# Substitutions in a minibinder against a TonB C-terminal domain-containing protein

The binder covers a stretch of β-sheet with exposed hydrophobic side chains, an arginine-rich helix beside it, and a tyrosine-bearing loop. This surface belongs to a TonB C-terminal domain-containing protein from Enterobacteriaceae. Nothing here is measured; all structures and effects are predicted.

Target sequence: MKKTLPLVCAVLISNVAFAIENKEEISPVRISCPFPYYPAYAMANKISGIVTYFATVNEKGEVTSVATTGTEIFFRETRSAIRKCKFEPGRPGIARGTIRFRPSQP

Starting binder, 70 residues in three helices: LSDKELAVMQKIVIPMLREAESQEGGRQSPRSQTLMAILIMLAKEQSRVDEEEDAANGPAAPEKRAKANQ

In silico complex, binder last:
Amino acid sequence: MKKTLPLVCAVLISNVAFAIENKEEISPVRISCPFPYYPAYAMANKISGIVTYFATVNEKGEVTSVATTGTEIFFRETRSAIRKCKFEPGRPGIARGTIRFRPSQP
Amino acid sequence: LSDKELAVMQKIVIPMLREAESQEGGRQSPRSQTLMAILIMLAKEQSRVDEEEDAANGPAAPEKRAKANQ
Repeated sequence: MKKTLPLVCAVLISNVAFAIENKEEISPVRISCPFPYYPAYAMANKISGIVTYFATVNEKGEVTSVATTGTEIFFRETRSAIRKCKFEPGRPGIARGTIRFRPSQP
Repeated sequence: LSDKELAVMQKIVIPMLREAESQEGGRQSPRSQTLMAILIMLAKEQSRVDEEEDAANGPAAPEKRAKANQ
């Protein structure tokens, strides 16, 4: 319904790009991710933690960049693993998730 | 920017983004969209820093590490 009001402005501004990738975020569909490596220092000291990540996924389903927050000692390994994830092509956007790092338990 | 400076910036921006997303408008609010754009820029800079460090140190130089459990 909102598209019927000033049609000329809406059409000119919201061409193909807006109709496909409007303000709403498209959730990338994950195909596979490798497990991150456990940092040696953290494993030796039995440090556990959680990392929240935001991964930028391009049109080919490739991760182009990763942001992280949480337990800093795990950031590099999280970024290393997440940038190797594969997502379904054609659904670019921001993939979000968490990784829990726990030392091996008998 | 150094790896630590980028980590601090992400540590600041991500909670702000989550707070903005919890407010009226959710992820579509102008504040949420602005914070997400900032976060994406930080992520891109972090990727460049990682690539530079990998090139300088070699991807396998730090030695093997055990794979993380979930």

Binder helices 1 and 2 lie over target F54, A67 and I94. The acidic end of helix 2 meets target R76, R79 and R83, and helix 3 reaches target Y37. This design is the first baseline.

## Round 1: I14V, K44T

Carrying I14V and K44T, the design is predicted to be a weaker binder than the baseline. In helix 1, V14 still meets target F54 and T69, though with one carbon fewer to bury. Position 44 in helix 2 only grazes target S65 either way. Elsewhere, binder R65 and Q70 lose their packing against target E77 and F35, respectively. Both substitutions are dropped.

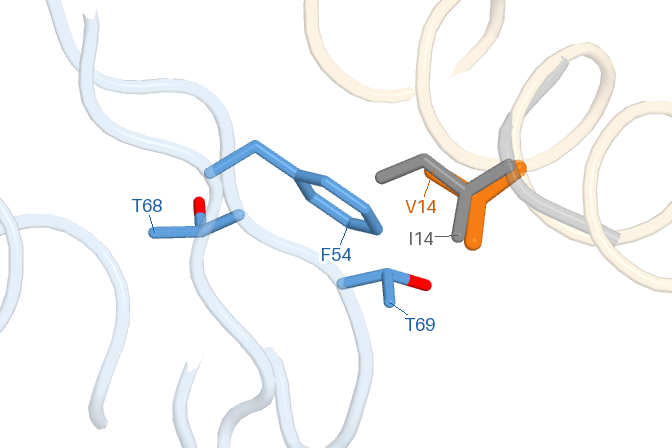
I14V near target F54, T68 and T69, with the old side chain gray, the new one orange and target residues blue. The close-ups each come from a single predicted structure, whose polar contacts are dashed; the description keeps to bonds found in a majority of the models.

## Round 2: E24P, P62A

In this binder, E24P with P62A is predicted to boost binding. Binder loop position 24 stays off the target. In helix 3, A62 gains a contact with target Y37 as the pose shifts, while binder R65 stops packing against target Y37, Y38 and E77. Removing a helical proline may help helix 3 settle, though a stiffer loop could also contribute. The variant becomes the baseline.

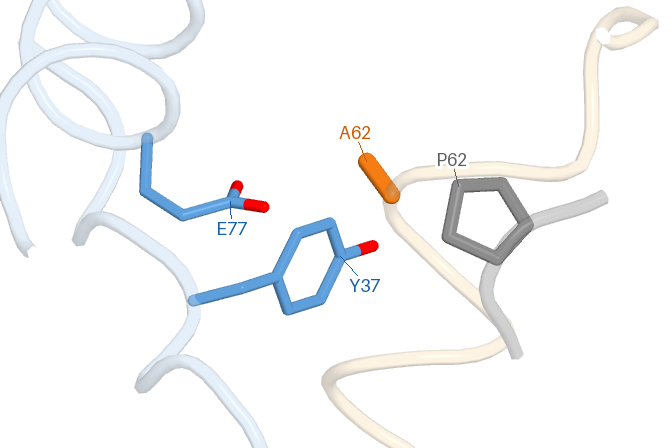
P62A near target Y37 and E77, with the old binder laid onto the new pose.

## Round 3: Q23G, S32A, I40V, N57L

For the Q23G, S32A, I40V and N57L variant, computed affinity improves. In helix 2, I40 rests against target I94, whereas the smaller V40 only brushes T56, S65 and I94. The other three positions make no lasting target contact before or after, so the contacts do not explain the gain. All four substitutions are carried forward.

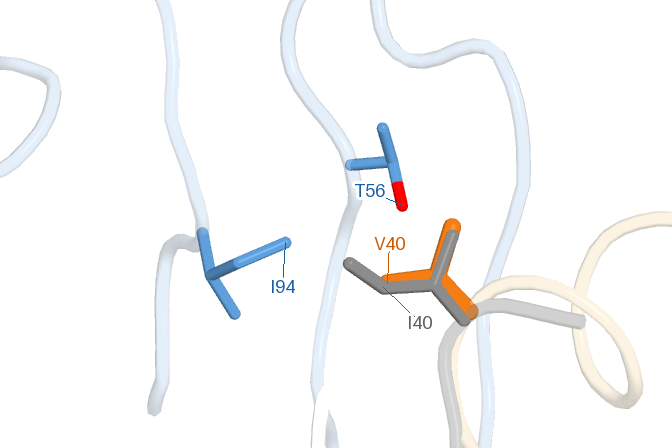
I40V near target T56 and I94.

## Round 4: R27K, S47T, R65K

With R27K, S47T and R65K, the binder is expected to be far weaker than the baseline. Loop residue K27 loses arginine's packing against target R96 but keeps the like charge nearby. Binder T47 trades hydrogen bonds with the target's T64 backbone and R83 for one with its V66 backbone. Binder K65 keeps none of arginine's contacts with target R76, E77 and S80, suggesting that charge alone cannot replace the guanidinium group. The baseline stays.

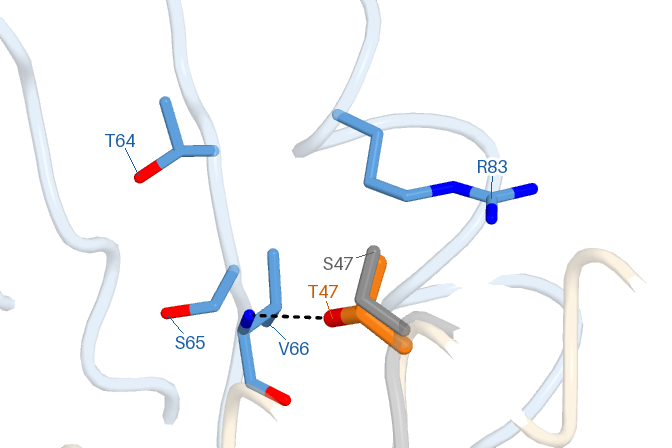
S47T near target T64, S65, V66 and R83.

## Round 5: L17I, A43Q, D50F, N69Q

Here L17I, A43Q, D50F and N69Q sharply reduce predicted binding, leaving no reliable placement. Binder A43 sits against target S65, V66 and A67, where glutamine may not fit, and phenylalanine cannot replace binder D50's salt bridges to target R76 and R79. Binder L17 and N69 have only marginal contacts in the baseline, which is retained.

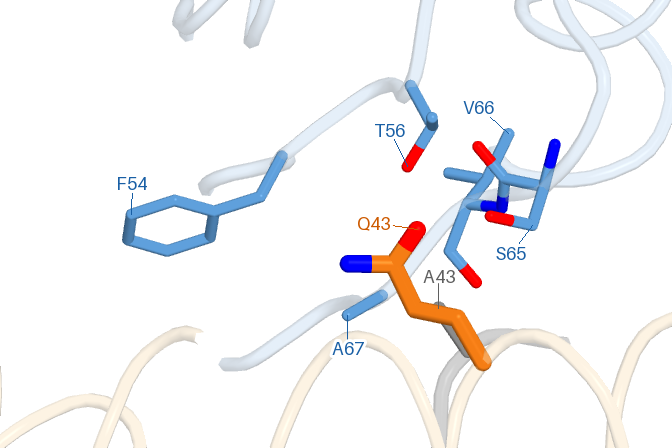
A43Q laid onto the earlier pose, near target F54, T56, S65, V66 and A67.

## Round 6: R18Q, S47T, E63I, R65S

For the R18Q, S47T, E63I and R65S variant, modelled affinity declines. Binder position 18 stays peripheral, and T47 again bonds to the target's V66 backbone instead of T64 and R83. In helix 3, E63I loses target Y37, and R65S loses the salt bridge to target E77 and hydrogen bond to S80. New salt bridges from binder D50 and D54 to target R83 apparently do not compensate. Nothing is kept.

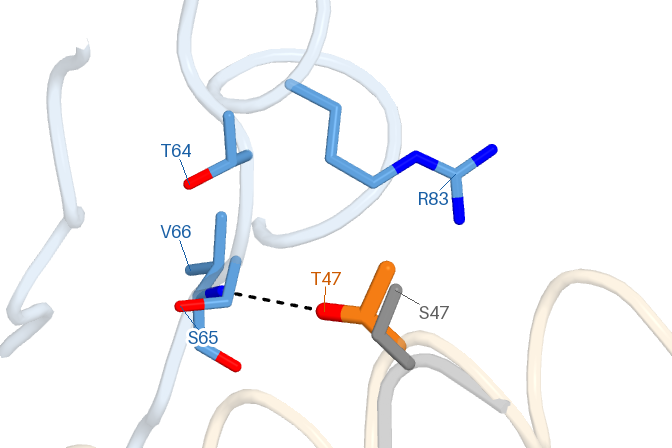
S47T near target T64, S65, V66 and R83, with the old binder laid onto the new pose.

## Round 7: L39E, Q70I

Carrying L39E and Q70I, the design is predicted to bind far more weakly, and its position becomes uncertain. L39 in helix 2 covers target F54 and A67, where burying a carboxylate should be costly. That seems a likelier cause than changing the binder's terminal Q70, which only skims target P39 and I73. The baseline stands.

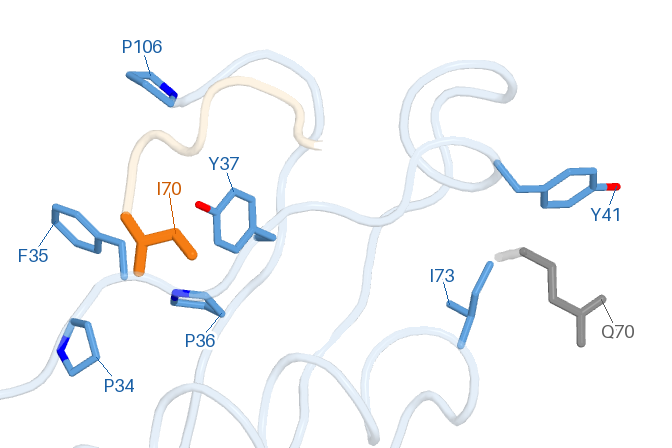
Q70I laid onto the earlier pose, near target residues including F35, Y37, Y41 and I73.

## Round 8: L17Q, L39G, E51N

In this binder, L17Q, L39G and E51N are expected to reduce binding greatly, and no dependable complex emerges. Two leucines near target F54 give way to a polar amide and a glycine, plausibly uncovering the ring and loosening helix 2. E51N also removes the charge that pairs with target R83. All three are discarded.

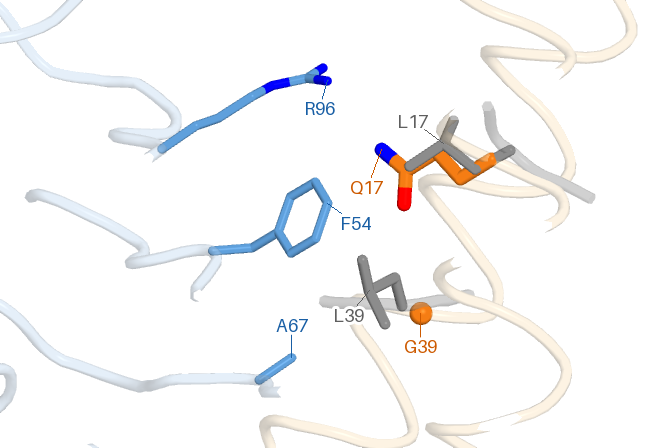
L39G and L17Q laid onto the earlier pose, near target F54, A67 and R96.

## Round 9: R18H, E21R, M36S, A66E

For the R18H, E21R, M36S and A66E variant, predicted affinity falls steeply. In a shifted pose, binder H18 hydrogen-bonds to target R96, while binder R21 reaches target F54 and the I94 backbone but forfeits the R96 salt bridge. M36S nearly withdraws from target I94, and A66E loses both target Y37 and a backbone hydrogen bond with A40. The losses appear to outweigh the gains, and the baseline stays.

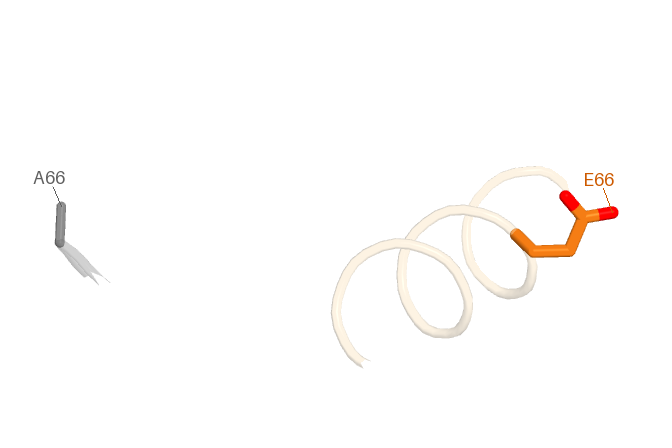
A66E, with the old binder laid onto the new pose and no target residue close enough to draw.

## Round 10: V40E, S47D, A62P, R65F

With V40E, S47D, A62P and R65F, modelled binding is much weaker. The pose shifts, with binder E40 against target I94 and binder D47 forming a salt bridge to target R83, which binder E51 loses. Binder P62 and F65 both disengage, giving up contacts that include target Y37 and E77, so a looser helix 3 may contribute. The variant is set aside.

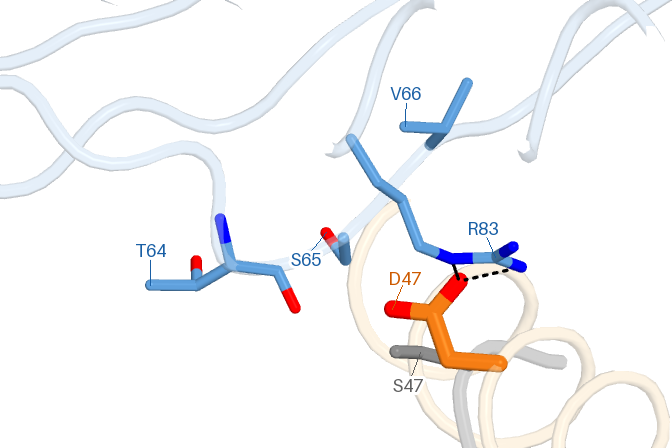
S47D near target T64, S65, V66 and R83.

## Round 11: P15A, R18F, Q33R

Together, P15A, R18F and Q33R boost predicted binding. Where binder R18 only grazes target T52 and T69, F18 lies against target F54, which binder M36 now also reaches. Binder A15 makes no lasting contact, and R33 just brushes target E24. Fuller burial of the target's aromatic ring is a plausible reason, although removing proline from helix 1 may also help. This is the new baseline.

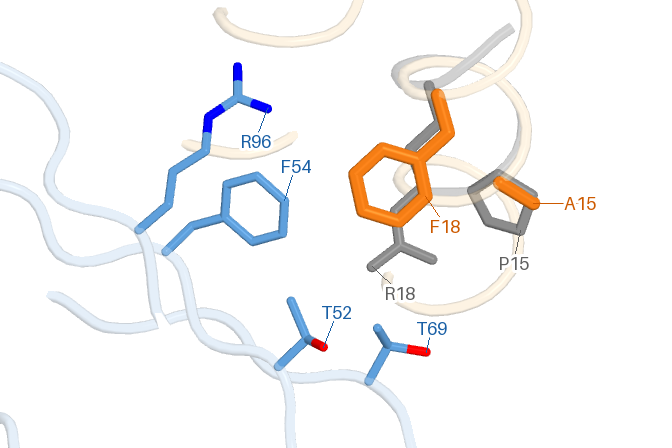
R18F and P15A with target T52, F54, T69 and R96.

## Round 12: A32S, T34R, A68L

For the A32S, T34R and A68L variant, computed affinity holds about steady. Positions 32 and 34 in helix 2 and position 68 in helix 3 have no persistent target contact with either side chain, which may explain their tolerance. The baseline is unchanged.

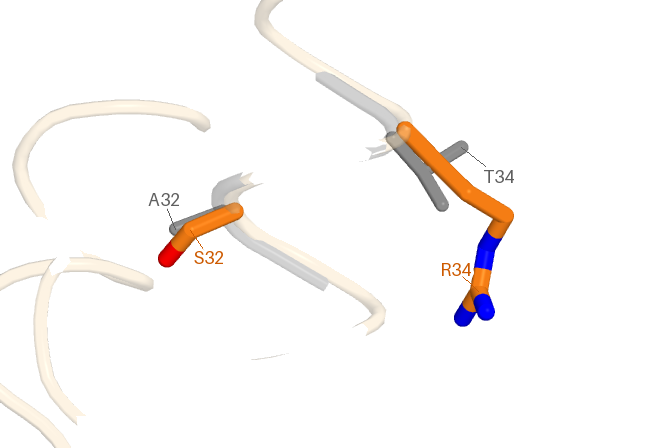
A32S and T34R, with no target residue close enough to draw.

## Round 13: L17Y, E21Q, D50N

Carrying L17Y, E21Q and D50N, the binder is predicted to be far weaker and cannot be placed reliably. The amides keep roughly the shape of the acids but lack the charge that pairs binder E21 with target R96 and binder D50 with target R76 and R79. Tyrosine may also crowd leucine's site against target F54. None is adopted.

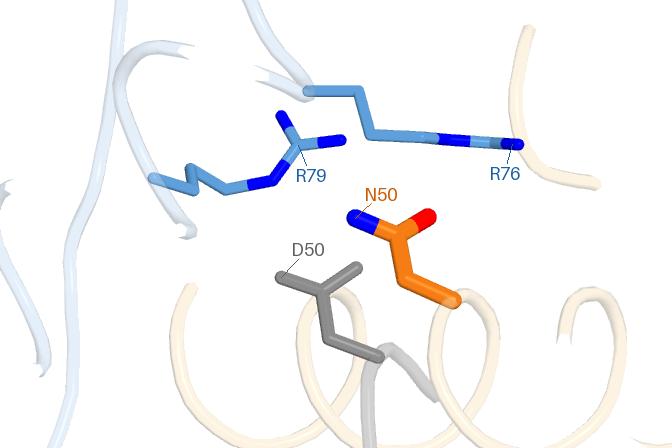
D50N near target R76 and R79.

## Round 14: L39F, K44N, Q46N, N69D

In this binder, L39F, K44N, Q46N and N69D greatly reduce modelled binding and leave the pose unresolved. Phenylalanine is hydrophobic but may be too bulky for leucine's place against target F54 and A67. Q46N shortens a side chain that leans on target R79, while binder K44 and N69 are peripheral. The baseline stands.

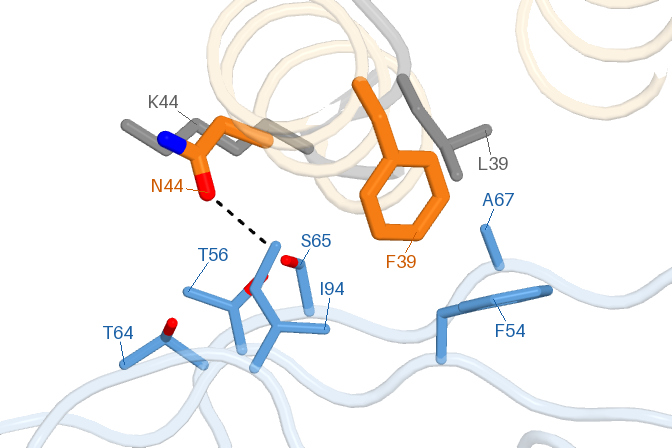
L39F and K44N with target F54, T56, T64, S65, A67 and I94.

## Round 15: K44Y, D50Q, Q70F

For the K44Y, D50Q and Q70F variant, expected affinity drops sharply. Binder Q50 still contacts target R76 and hydrogen-bonds to R79 and S80, but the salt bridges are gone. Both new aromatics remain marginal. Binder S47, A62 and R65 also lose interactions with target R83, Y37 and E77, respectively. Hydrogen bonds seem a poor replacement for charge here, and the baseline stays.

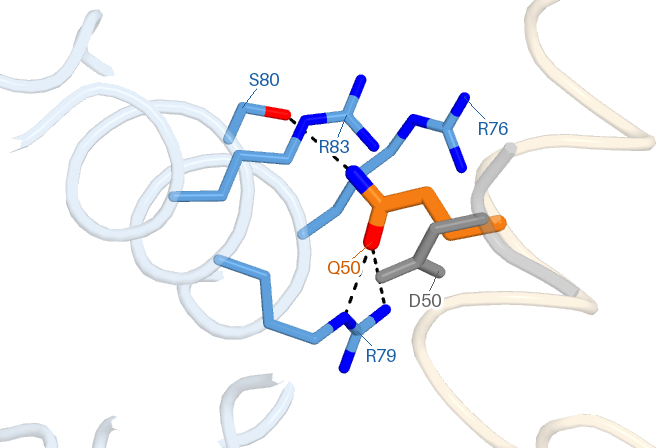
D50Q near target R76, R79, S80 and R83.

## Round 16: F18R, E21R, E53W, D54N

With F18R, E21R, E53W and D54N, the design is expected to bind much more weakly, and no pose can be trusted. It gives up an aromatic partner for target F54 and acids that pair with target R96 and R76. The added arginines may also be repelled by target R96. All four are dropped.

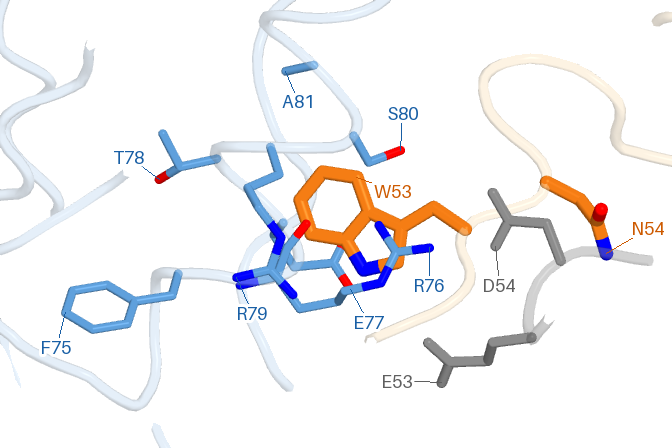
E53W and D54N laid onto the earlier pose, near target residues F75 through A81.

## Round 17: Q28R, A43R, R65Q

Here Q28R, A43R and R65Q are predicted to reduce binding severely, with no well-defined complex. Arginine likely overfills alanine's space against target S65, V66 and A67, and R65Q removes the charge facing target E77. The binder's loop residue Q28 has only a glancing contact with target E25 to lose. The baseline is retained.

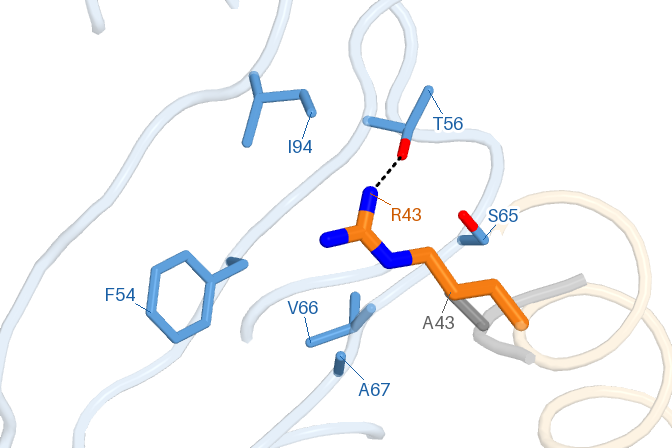
A43R near target F54, T56, S65, V66, A67 and I94.

## Round 18: Q28A, Q46E, A62R

For the Q28A, Q46E and A62R variant, computed affinity declines steeply. Binder E46 gains a salt bridge to target R79, but A62R loses target Y37, and binder A28 is out of contact. Elsewhere, binder Q10 loses its hydrogen bond to the target's T68 backbone, and binder A43 loses target S65 and V66. Added charge pairing apparently cannot offset a poorer fit. The baseline stays.

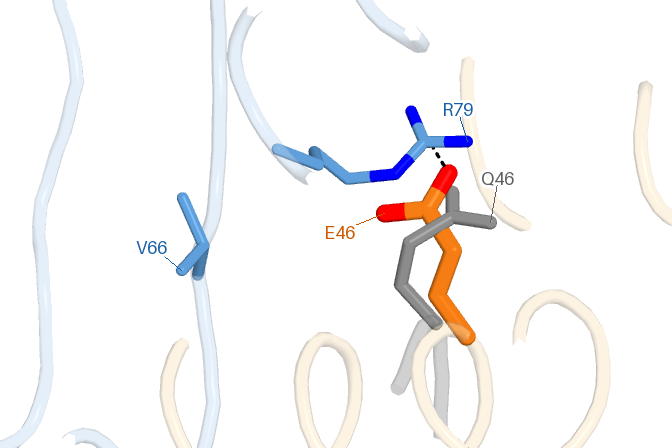
Q46E near target V66 and R79.

## The resulting design

The best design comes from round 11 and is predicted to bind far better than the start. It carries P15A, R18F, Q23G, E24P, S32A, Q33R, I40V, N57L and P62A.

Final sequence: LSDKELAVMQKIVIAMLFEAESGPGGRQSPRARTLMAILVMLAKEQSRVDEEEDAALGPAAAEKRAKANQ

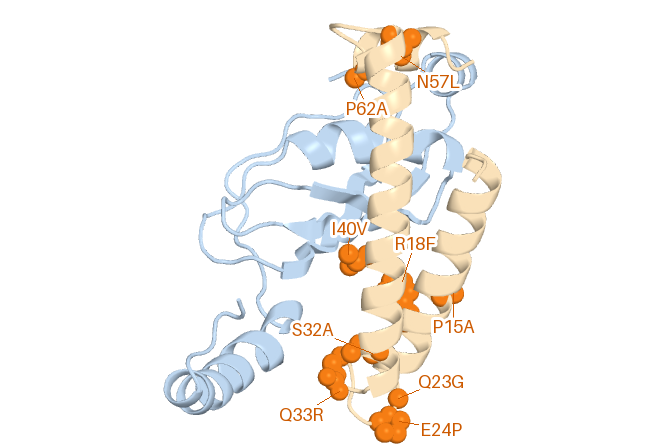
The final complex, with the target pale blue, the binder pale orange and side chains that differ from the start as orange spheres.

## What this target wants from a binder

Every round combines substitutions, so individual preferences are inferences. On the sheet, the predictions favor a hydrophobic cluster of binder I14, L17, F18, M36 and L39 around target F54. They favor leucine at 39 over glutamate, glycine or phenylalanine, and a small alanine at 43 against the target strand. Serine at binder position 47 fares better than threonine or aspartate, perhaps because it hydrogen-bonds to both the target's T64 backbone and R83.

Opposite the target's arginines, the predictions favor acids on the binder: E21 for target R96, D50 for target R76 and R79, E53 and D54 for target R76, and E51 for target R83. In helix 3, they favor alanines at 62 and 66 against target Y37, and arginine at 65 for target E77 and S80.

The changes to avoid, by these predictions, are neutralizing those acids, enlarging the interface alanines, replacing binder R65, and making the hydrophobic cluster polar.